Engineer: The target is a DUF551 domain-containing protein from Gammaproteobacteria: MNWIEIKEKYPEQWLLVEADKAHTTPSKRRHLDRISVLEQCSDGSSAFKSYREILNVFPDREYYYVHTS

The starting nanobody, numbered sequentially like the target, is: DVQLQESGGGLVQAGGSLRLSCAASGSIDNFFILGWWRQAPGKEREFVARIFKDGVIHLADSVKGRFTISIDSAENTLALQMNRLKPEDTAVYYCFAFRGQFYWGQGTQVTVSS

Folding the sequences together gives this model.
């Protein structure tokens, strides 16, 4: 999914996501081309905790915890 | 607490097939990621395959085209179908599940003889 689709499907909530494809633009911004939603989190603290747990197991993968609003 | 139990390991000749299963004590549909890792003697753990709740599948390059991961909701199991097995696939295979934290099985031995 892209960010537009994610915001429509998961409005106003915390998510843990993995970027399946991404690239860095010439302006040094990270653009996420394909995103998988891993977890709908109850708050920012639980999102961050889950982010740390998954990064510890998959350190070479690209994860974000984000709010969709 | 979540408990995971692997089955289906064993000894097989190169070129053969095995199917691993992982049973969960709770509903398998409650997890966001399910998957398999393996560890050969003297090596670090290696990612094999994972399946996301939304149906997205990731496979390690070393098993792409040979292994298939699936969920059987009716049996409440995660499966790994392993075809065209090679001696380098010899390892202990662990299933895992993720929901806020990771849960690991005890492992099942797969041995591929030449």
């Amino acid at each position: 999914m892209n960010w537009i689709e994610i915001k429509e499907k998961y409005p106003e909530q915390w998510l843990l996501v993995e970027a399946d494809k991404a690239h860095t633009t010439p302006s040094k911004r990270r653009h996420l081309d394909r995103i998988s939603v891993l977890e709908q989190c109850s708050d920012g603290s639980s999102a961050f905790k889950s982010y740390r747990e998954i990064l510890n197991v998959f350190p070479d993968r690209e994860y974000y915890y984000v709010h969709t609003s | 607490d979540v408990q995971l139990q692997e089955s289906g390991g064993g000894l097989v000749q190169a070129g053969g097939s095995l199917r691993l299963s992982c049973a969960a004590s709770g509903s398998i549909d409650n997890f966001f990621i399910l998957g398999w890792w393996r560890q050969a003697p003297g090596k670090e753990r290696e990612f094999v395959a994972r399946i996301f709740k939304d149906g997205v599948i990731h496979l390690a390059d070393s098993v792409k085209g040979r292994f298939t991961i699936s969920i059987d909701s009716a049996e409440n199991t995660l499966a790994l179908q392993m075809n065209r097995l090679k001696p380098e696939d010899t390892a202990v295979y662990y299933c895992f599940a993720f929901r806020g934290q990771f849960y690991w099985g005890q492992g099942t031995q797969v041995t591929v003889s030449s």

Analyst: All structures and binding effects here are computed predictions, not measurements.

Engineer: What does F98W do in the binder's CDR3?

Analyst: It is predicted to strengthen binding greatly and is carried forward. Tryptophan keeps phenylalanine's contacts with target Leu16 and Ile54, reaches Ser50 and Glu53, and hydrogen-bonds to the Leu38 backbone. The larger ring probably fills this site better. Binder Phe102 also gains a backbone hydrogen bond to target Glu53.

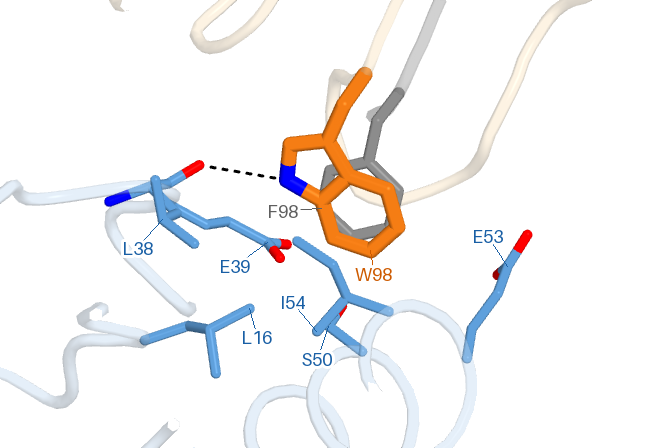
F98W with target Leu16, Leu38, Ser50, Glu53 and Ile54 (old side chain gray, new orange, target blue). Throughout, dashed lines are the polar contacts of just the one model drawn; the description keeps to bonds found in a majority of the models.

Engineer: What about adding F52L in CDR2, with G100D and Q101R in CDR3?

Analyst: The predicted effect is positive, making this the best design so far. Phe52 lay against target Glu18, Ser36 and Leu38; leucine keeps only Leu38, while binder Val56 now meets target Asp20. Binder positions 100 and 101 remain peripheral. No single change can take the credit.

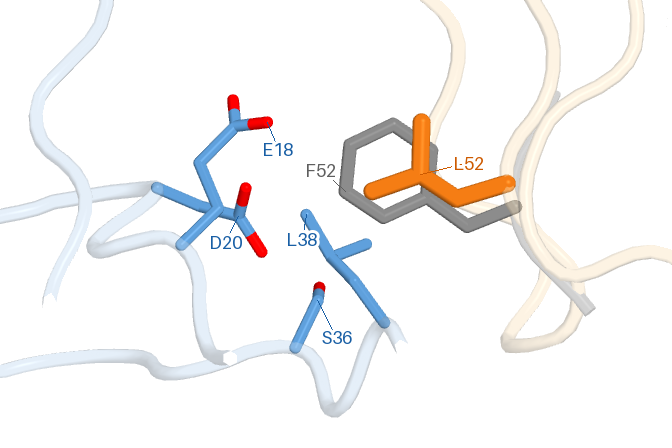
F52L with target Glu18, Asp20, Ser36 and Leu38.

Engineer: And L52Y on that design?

Analyst: It is predicted to be strongly deleterious. Tyrosine touches target Leu38 and hydrogen-bonds to Glu18, but binder Arg50, Val56 and His58 lose contacts with target Tyr63, Asp20 and Arg61, respectively. The bulky ring may displace its neighbours.

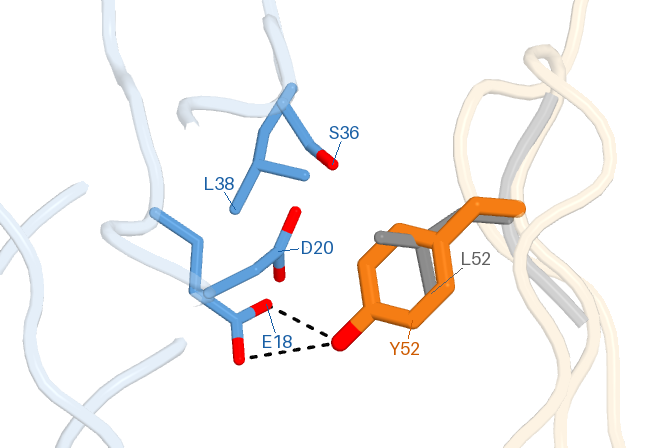
L52Y with target Glu18, Asp20 and Leu38.

Engineer: How does L52T compare with keeping leucine?

Analyst: This variant is predicted to bind far more weakly, so Leu52 stays. Threonine loses target Leu38 and only grazes Ser36. It may be too short and polar to replace leucine.

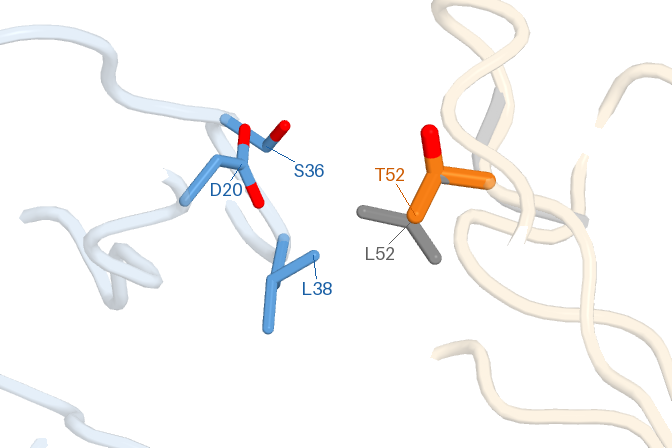
L52T with target Ser36 and Leu38.

Engineer: What happens with F32L in CDR1 and R50Y in CDR2?

Analyst: The predicted effect is strongly negative. Phe32 rested on target Leu38 and Glu39, while Arg50 formed a salt bridge with target Glu18, hydrogen-bonded to Tyr63 and lay against Phe58 and Arg61. The variant cannot be placed reliably, so its contacts are unknown.

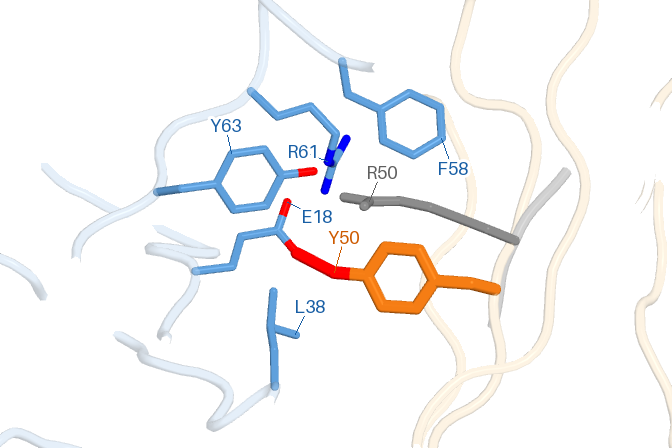
R50Y with target Glu18, Phe58, Arg61 and Tyr63.

Engineer: And F32A with V56I in CDR2?

Analyst: The pair is predicted to be beneficial and joins the best design so far. Ala32 keeps target Leu38 but drops Glu39, and Ile56 meets target Asp20 as valine did. Target Leu38 loses its packing with binder Leu52 and its hydrogen bond from Trp98. These contacts do not explain the gain.

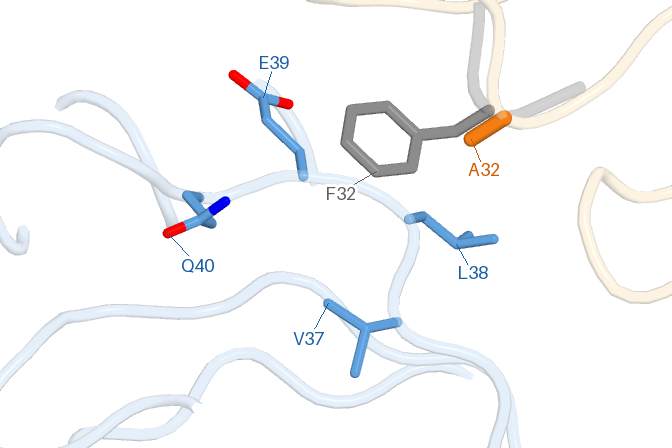
F32A with target Leu38 and Glu39.

Engineer: What of L52M with the CDR3 changes R99Y and R101Q?

Analyst: Together they are predicted to weaken binding. Methionine lies against target Glu18, which leucine only brushed, and binder positions 99 and 101 stay marginal. A nonpolar chain may suit that acid poorly, but its effect is not isolated.

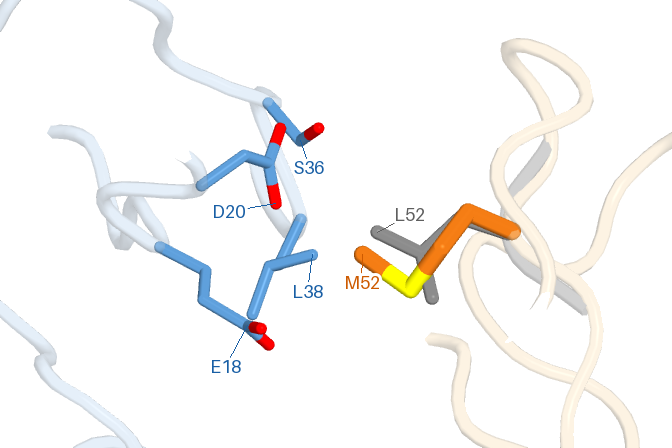
L52M with target Glu18, Asp20 and Ser36.

Engineer: How about R50N, I56Q and R101N?

Analyst: This variant is predicted to bind much more weakly. The binder shifts, and none of the new residues holds a stable contact. Arg50's network around target Glu18 disappears, as do Ile56's contact with target Asp20 and binder His58's hydrogen bond to target Arg61. CDR2 appears to lose its anchoring.

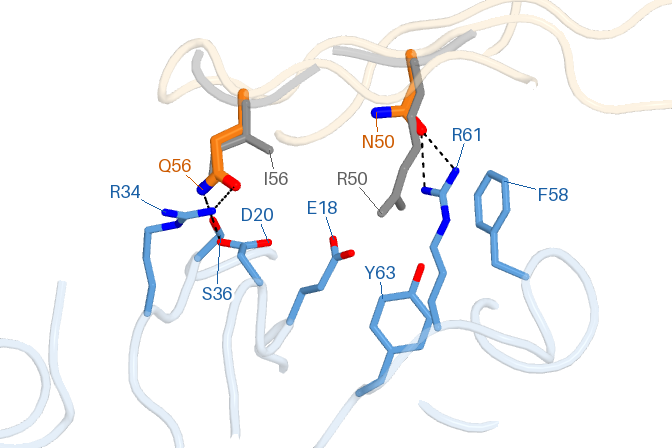
R50N and I56Q with target Glu18, Asp20, Arg61 and Tyr63.

Engineer: What do H58E in CDR2 and R101N and F102Y in CDR3 do?

Analyst: Their predicted effect is negative. Glu58 replaces histidine's contacts to target Arg61 with a salt bridge, but binder Arg50 loses target Tyr63. Tyr102 gives up target Ile54, Phe58 and the backbone bond to Glu53. Those losses seem to outweigh new packing elsewhere.

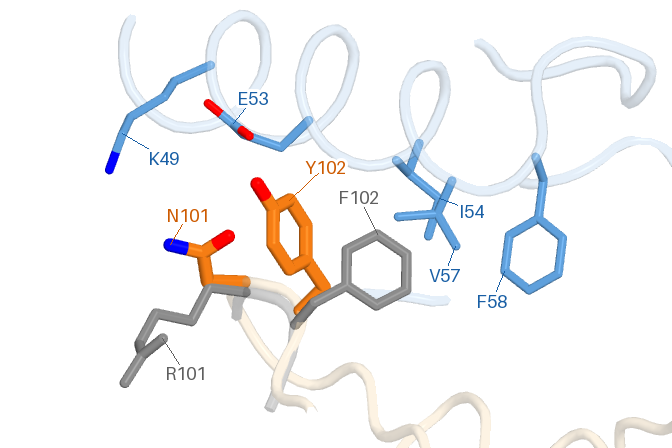
F102Y and R101N with target Glu53, Ile54, Val57 and Phe58.

Engineer: And R50E with R99A?

Analyst: They are predicted to weaken binding sharply. Glu50 pairs with target Arg61, but puts a negative charge beside target Glu18, arginine's former partner. Binder position 99 hardly touches the target either way, so the charge reversal is the likelier cause.

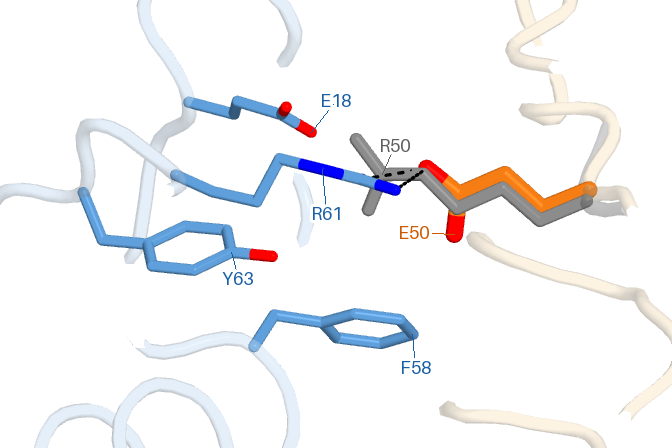
R50E with target Glu18, Arg61 and Tyr63.

Engineer: What does R101S do alone?

Analyst: It is predicted to be neutral, and Arg101 stays. Serine hydrogen-bonds to target Glu53, which arginine only skimmed. At the interface's edge, that bond may merely replace one to water.

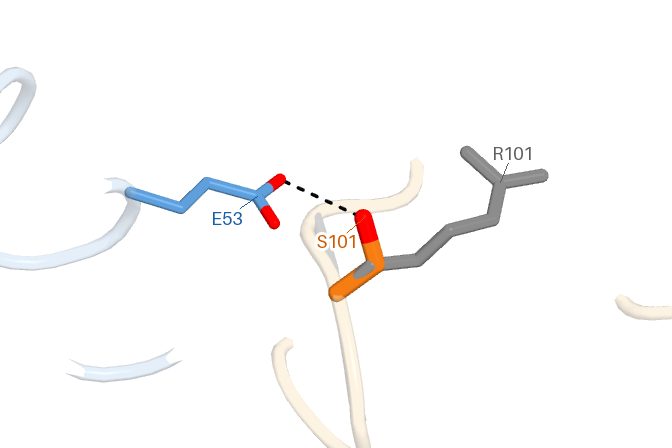
R101S with target Glu53.

Engineer: How do A32F, H58Y and D100S fare?

Analyst: The combination is predicted to be highly deleterious. Phe32 regains target Glu39, and Ser100 hydrogen-bonds to it. However, Tyr58 loses histidine's hold on target Arg61, and binder Arg50 loses its packing there and its bond to target Tyr63. Disturbing that cluster plausibly costs more than the new contacts offer.

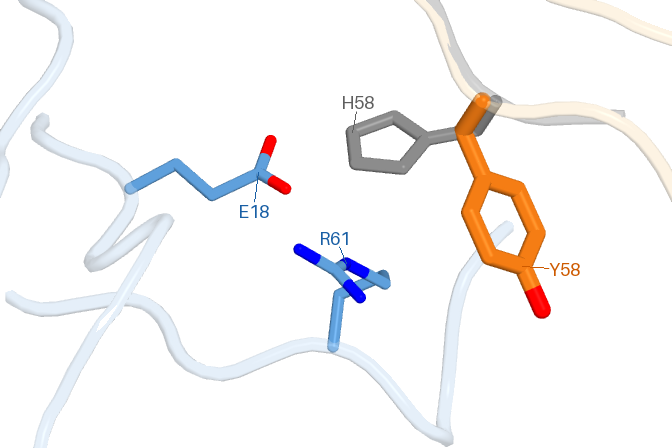
H58Y with target Glu18 and Arg61.

Engineer: What about R50M with W98L?

Analyst: The predicted effect is severely negative, with no trustworthy placement of the binder. Methionine cannot make arginine's salt bridge to target Glu18, and leucine offers less surface than tryptophan to target Leu16 and Ile54. Either loss could contribute.

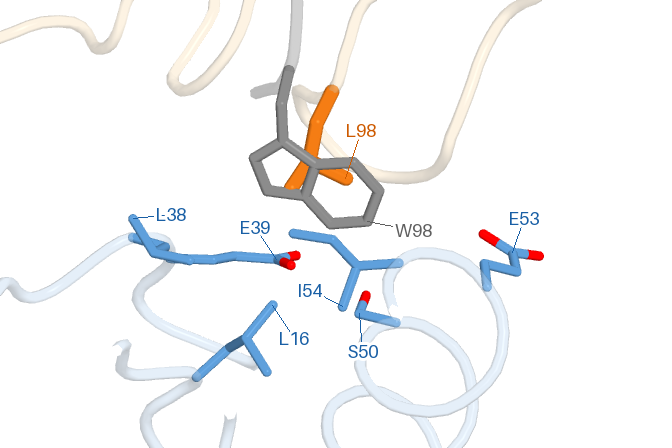
W98L with target Leu16, Ser50, Glu53 and Ile54.

Engineer: And F102I by itself?

Analyst: It is predicted to weaken binding. Phenylalanine covered Glu53, Ile54 and Val57 on the target helix, plus neighbouring Phe58. Isoleucine keeps the backbone bond to Glu53 but packs only against Val57, suggesting that the broad ring matters.

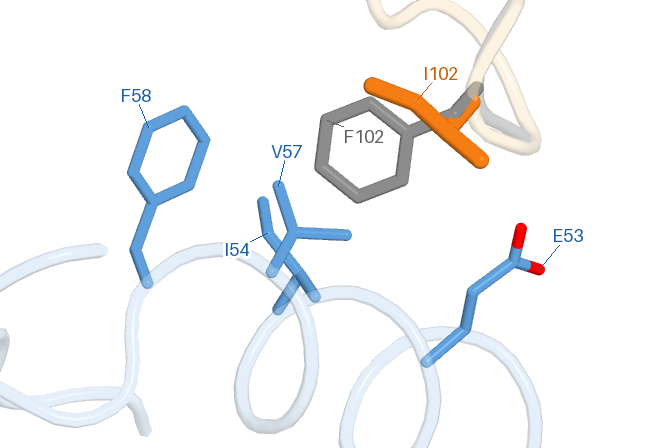
F102I with target Glu53, Ile54, Val57 and Phe58.

Engineer: What does L52Q do?

Analyst: It is predicted to be deleterious. Leucine sat loosely near target Glu18, Asp20 and Ser36, whereas glutamine hydrogen-bonds to Ser36. That bond may not repay the cost of stripping water from the amide.

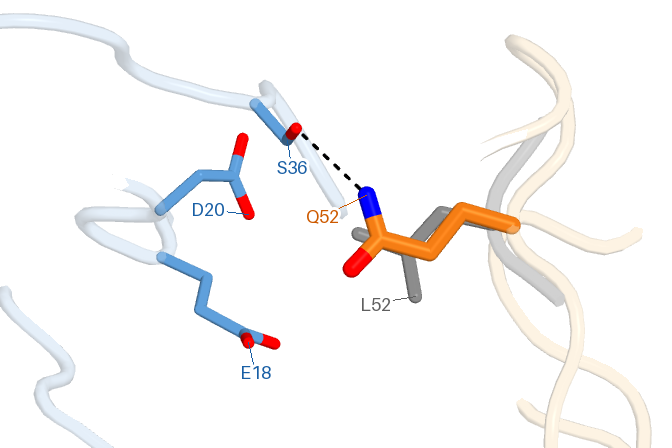
L52Q with target Glu18, Asp20 and Ser36.

Engineer: And R101L with F102Y?

Analyst: This variant is predicted to bind more weakly. Leu101 loses arginine's faint contact with target Glu53, and Tyr102 retains only target Val57. Both tyrosine variants lose Ile54 and Phe58 at this position, so the hydroxyl may fit that hydrophobic patch poorly, though neither isolates it.

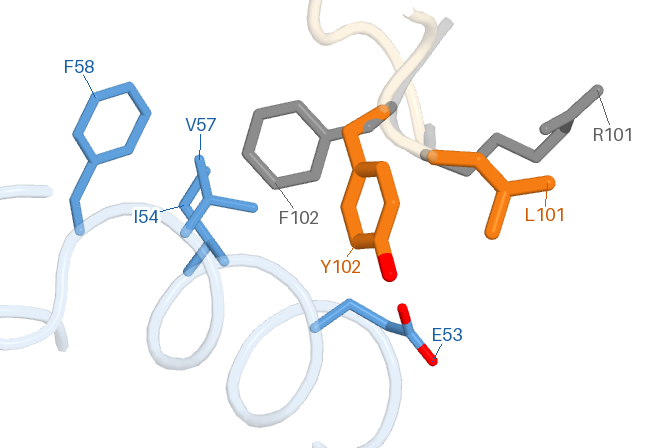
F102Y and R101L with target Glu53, Ile54, Val57 and Phe58.

Engineer: What about D54N in CDR2?

Analyst: The predicted effect is neutral, so Asp54 stays. Asparagine preserves the hydrogen bond to target Ser36 and removes a negative charge near target Asp20. That repulsion apparently costs little.

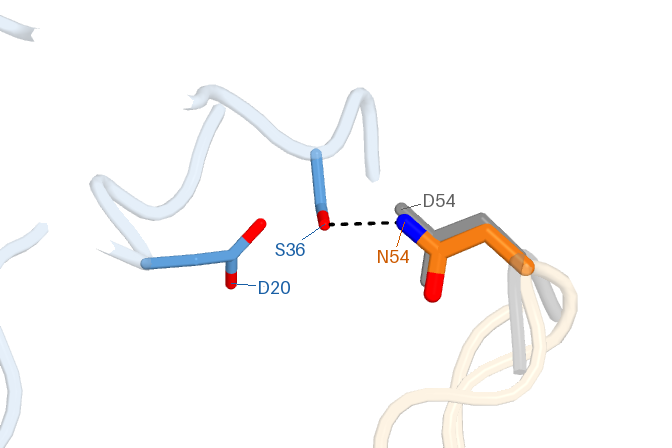
D54N with target Asp20 and Ser36.

Engineer: How do W98R, D100Y and R101Y fare?

Analyst: They are predicted to be deleterious. Arg98 forms salt bridges with target Glu39 and Glu53 and bonds to Ser50, but loses Leu16. Tyr100 settles against target Glu39, Tyr101 stays peripheral, and binder Phe102 loses its backbone bond. Charge pairing may not make up for tryptophan's fit.

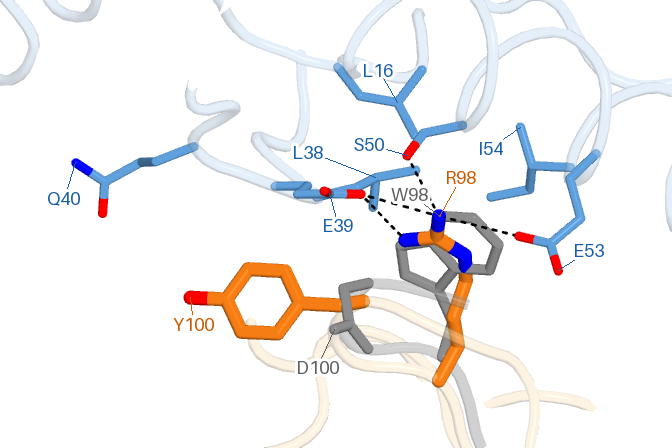
W98R and D100Y with target Leu16, Glu39, Ser50 and Glu53.

Engineer: And R50T?

Analyst: Its predicted effect is negative. Threonine still touches target Phe58 and Arg61, and hydrogen-bonds to Arg61 as binder His58 loses its own bond there. The links to target Glu18 and Tyr63 vanish, suggesting that they need arginine's reach and charge.

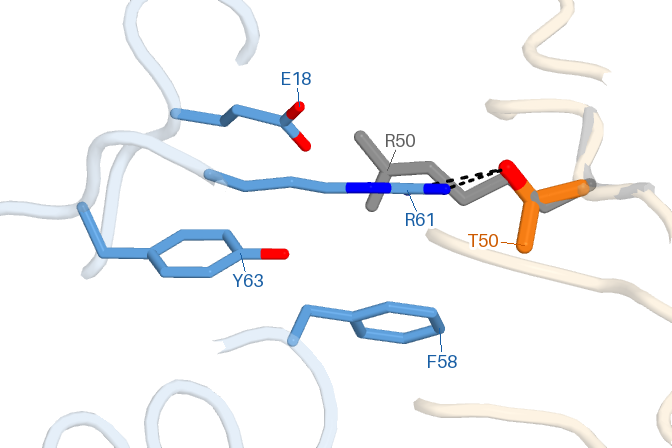
R50T with target Glu18, Phe58, Arg61 and Tyr63.

Engineer: Which design is best overall?

Analyst: The one carrying F32A, F52L, V56I, F98W, G100D and Q101R, which has a confidently modelled interface and is predicted to bind far more tightly than the start: DVQLQESGGGLVQAGGSLRLSCAASGSIDNFAILGWWRQAPGKEREFVARILKDGIIHLADSVKGRFTISIDSAENTLALQMNRLKPEDTAVYYCFAWRDRFYWGQGTQVTVSS

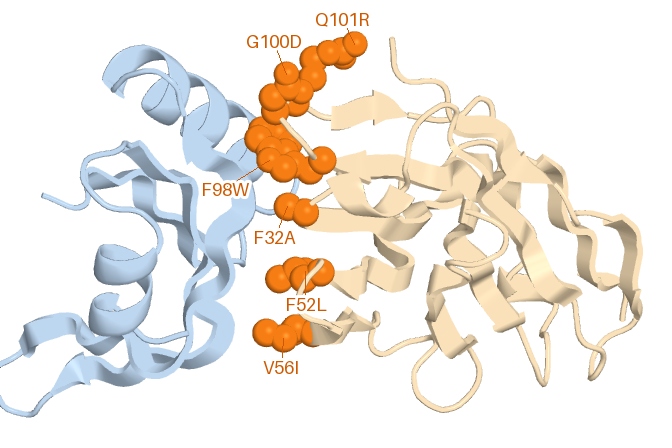
The final complex, with the target pale blue, the binder pale orange and changed side chains as orange spheres.

Engineer: What does this target want from a binder?

Analyst: The predictions favor large hydrophobic rings in CDR3: Trp98 against target Leu16, Ser50, Glu53 and Ile54, and Phe102 across target Glu53, Ile54, Val57 and Phe58. Binder Trp37, Phe47 and Phe96 complete that patch. In CDR2, they favor Arg50 reaching target Glu18 and Tyr63, with His58 holding target Arg61.

Nonpolar Ala32, Leu52 and Ile56 suit the binder's supporting positions, though each arrives with other changes. Binder position 54 tolerates asparagine, and 101 tolerates serine. The predictions argue against replacing Arg50, exchanging the rings at 98 or 102, or putting tyrosine, threonine or glutamine at 52. They also discourage adding a hydrogen bond or salt bridge at the expense of the aromatic packing or the Arg50 network.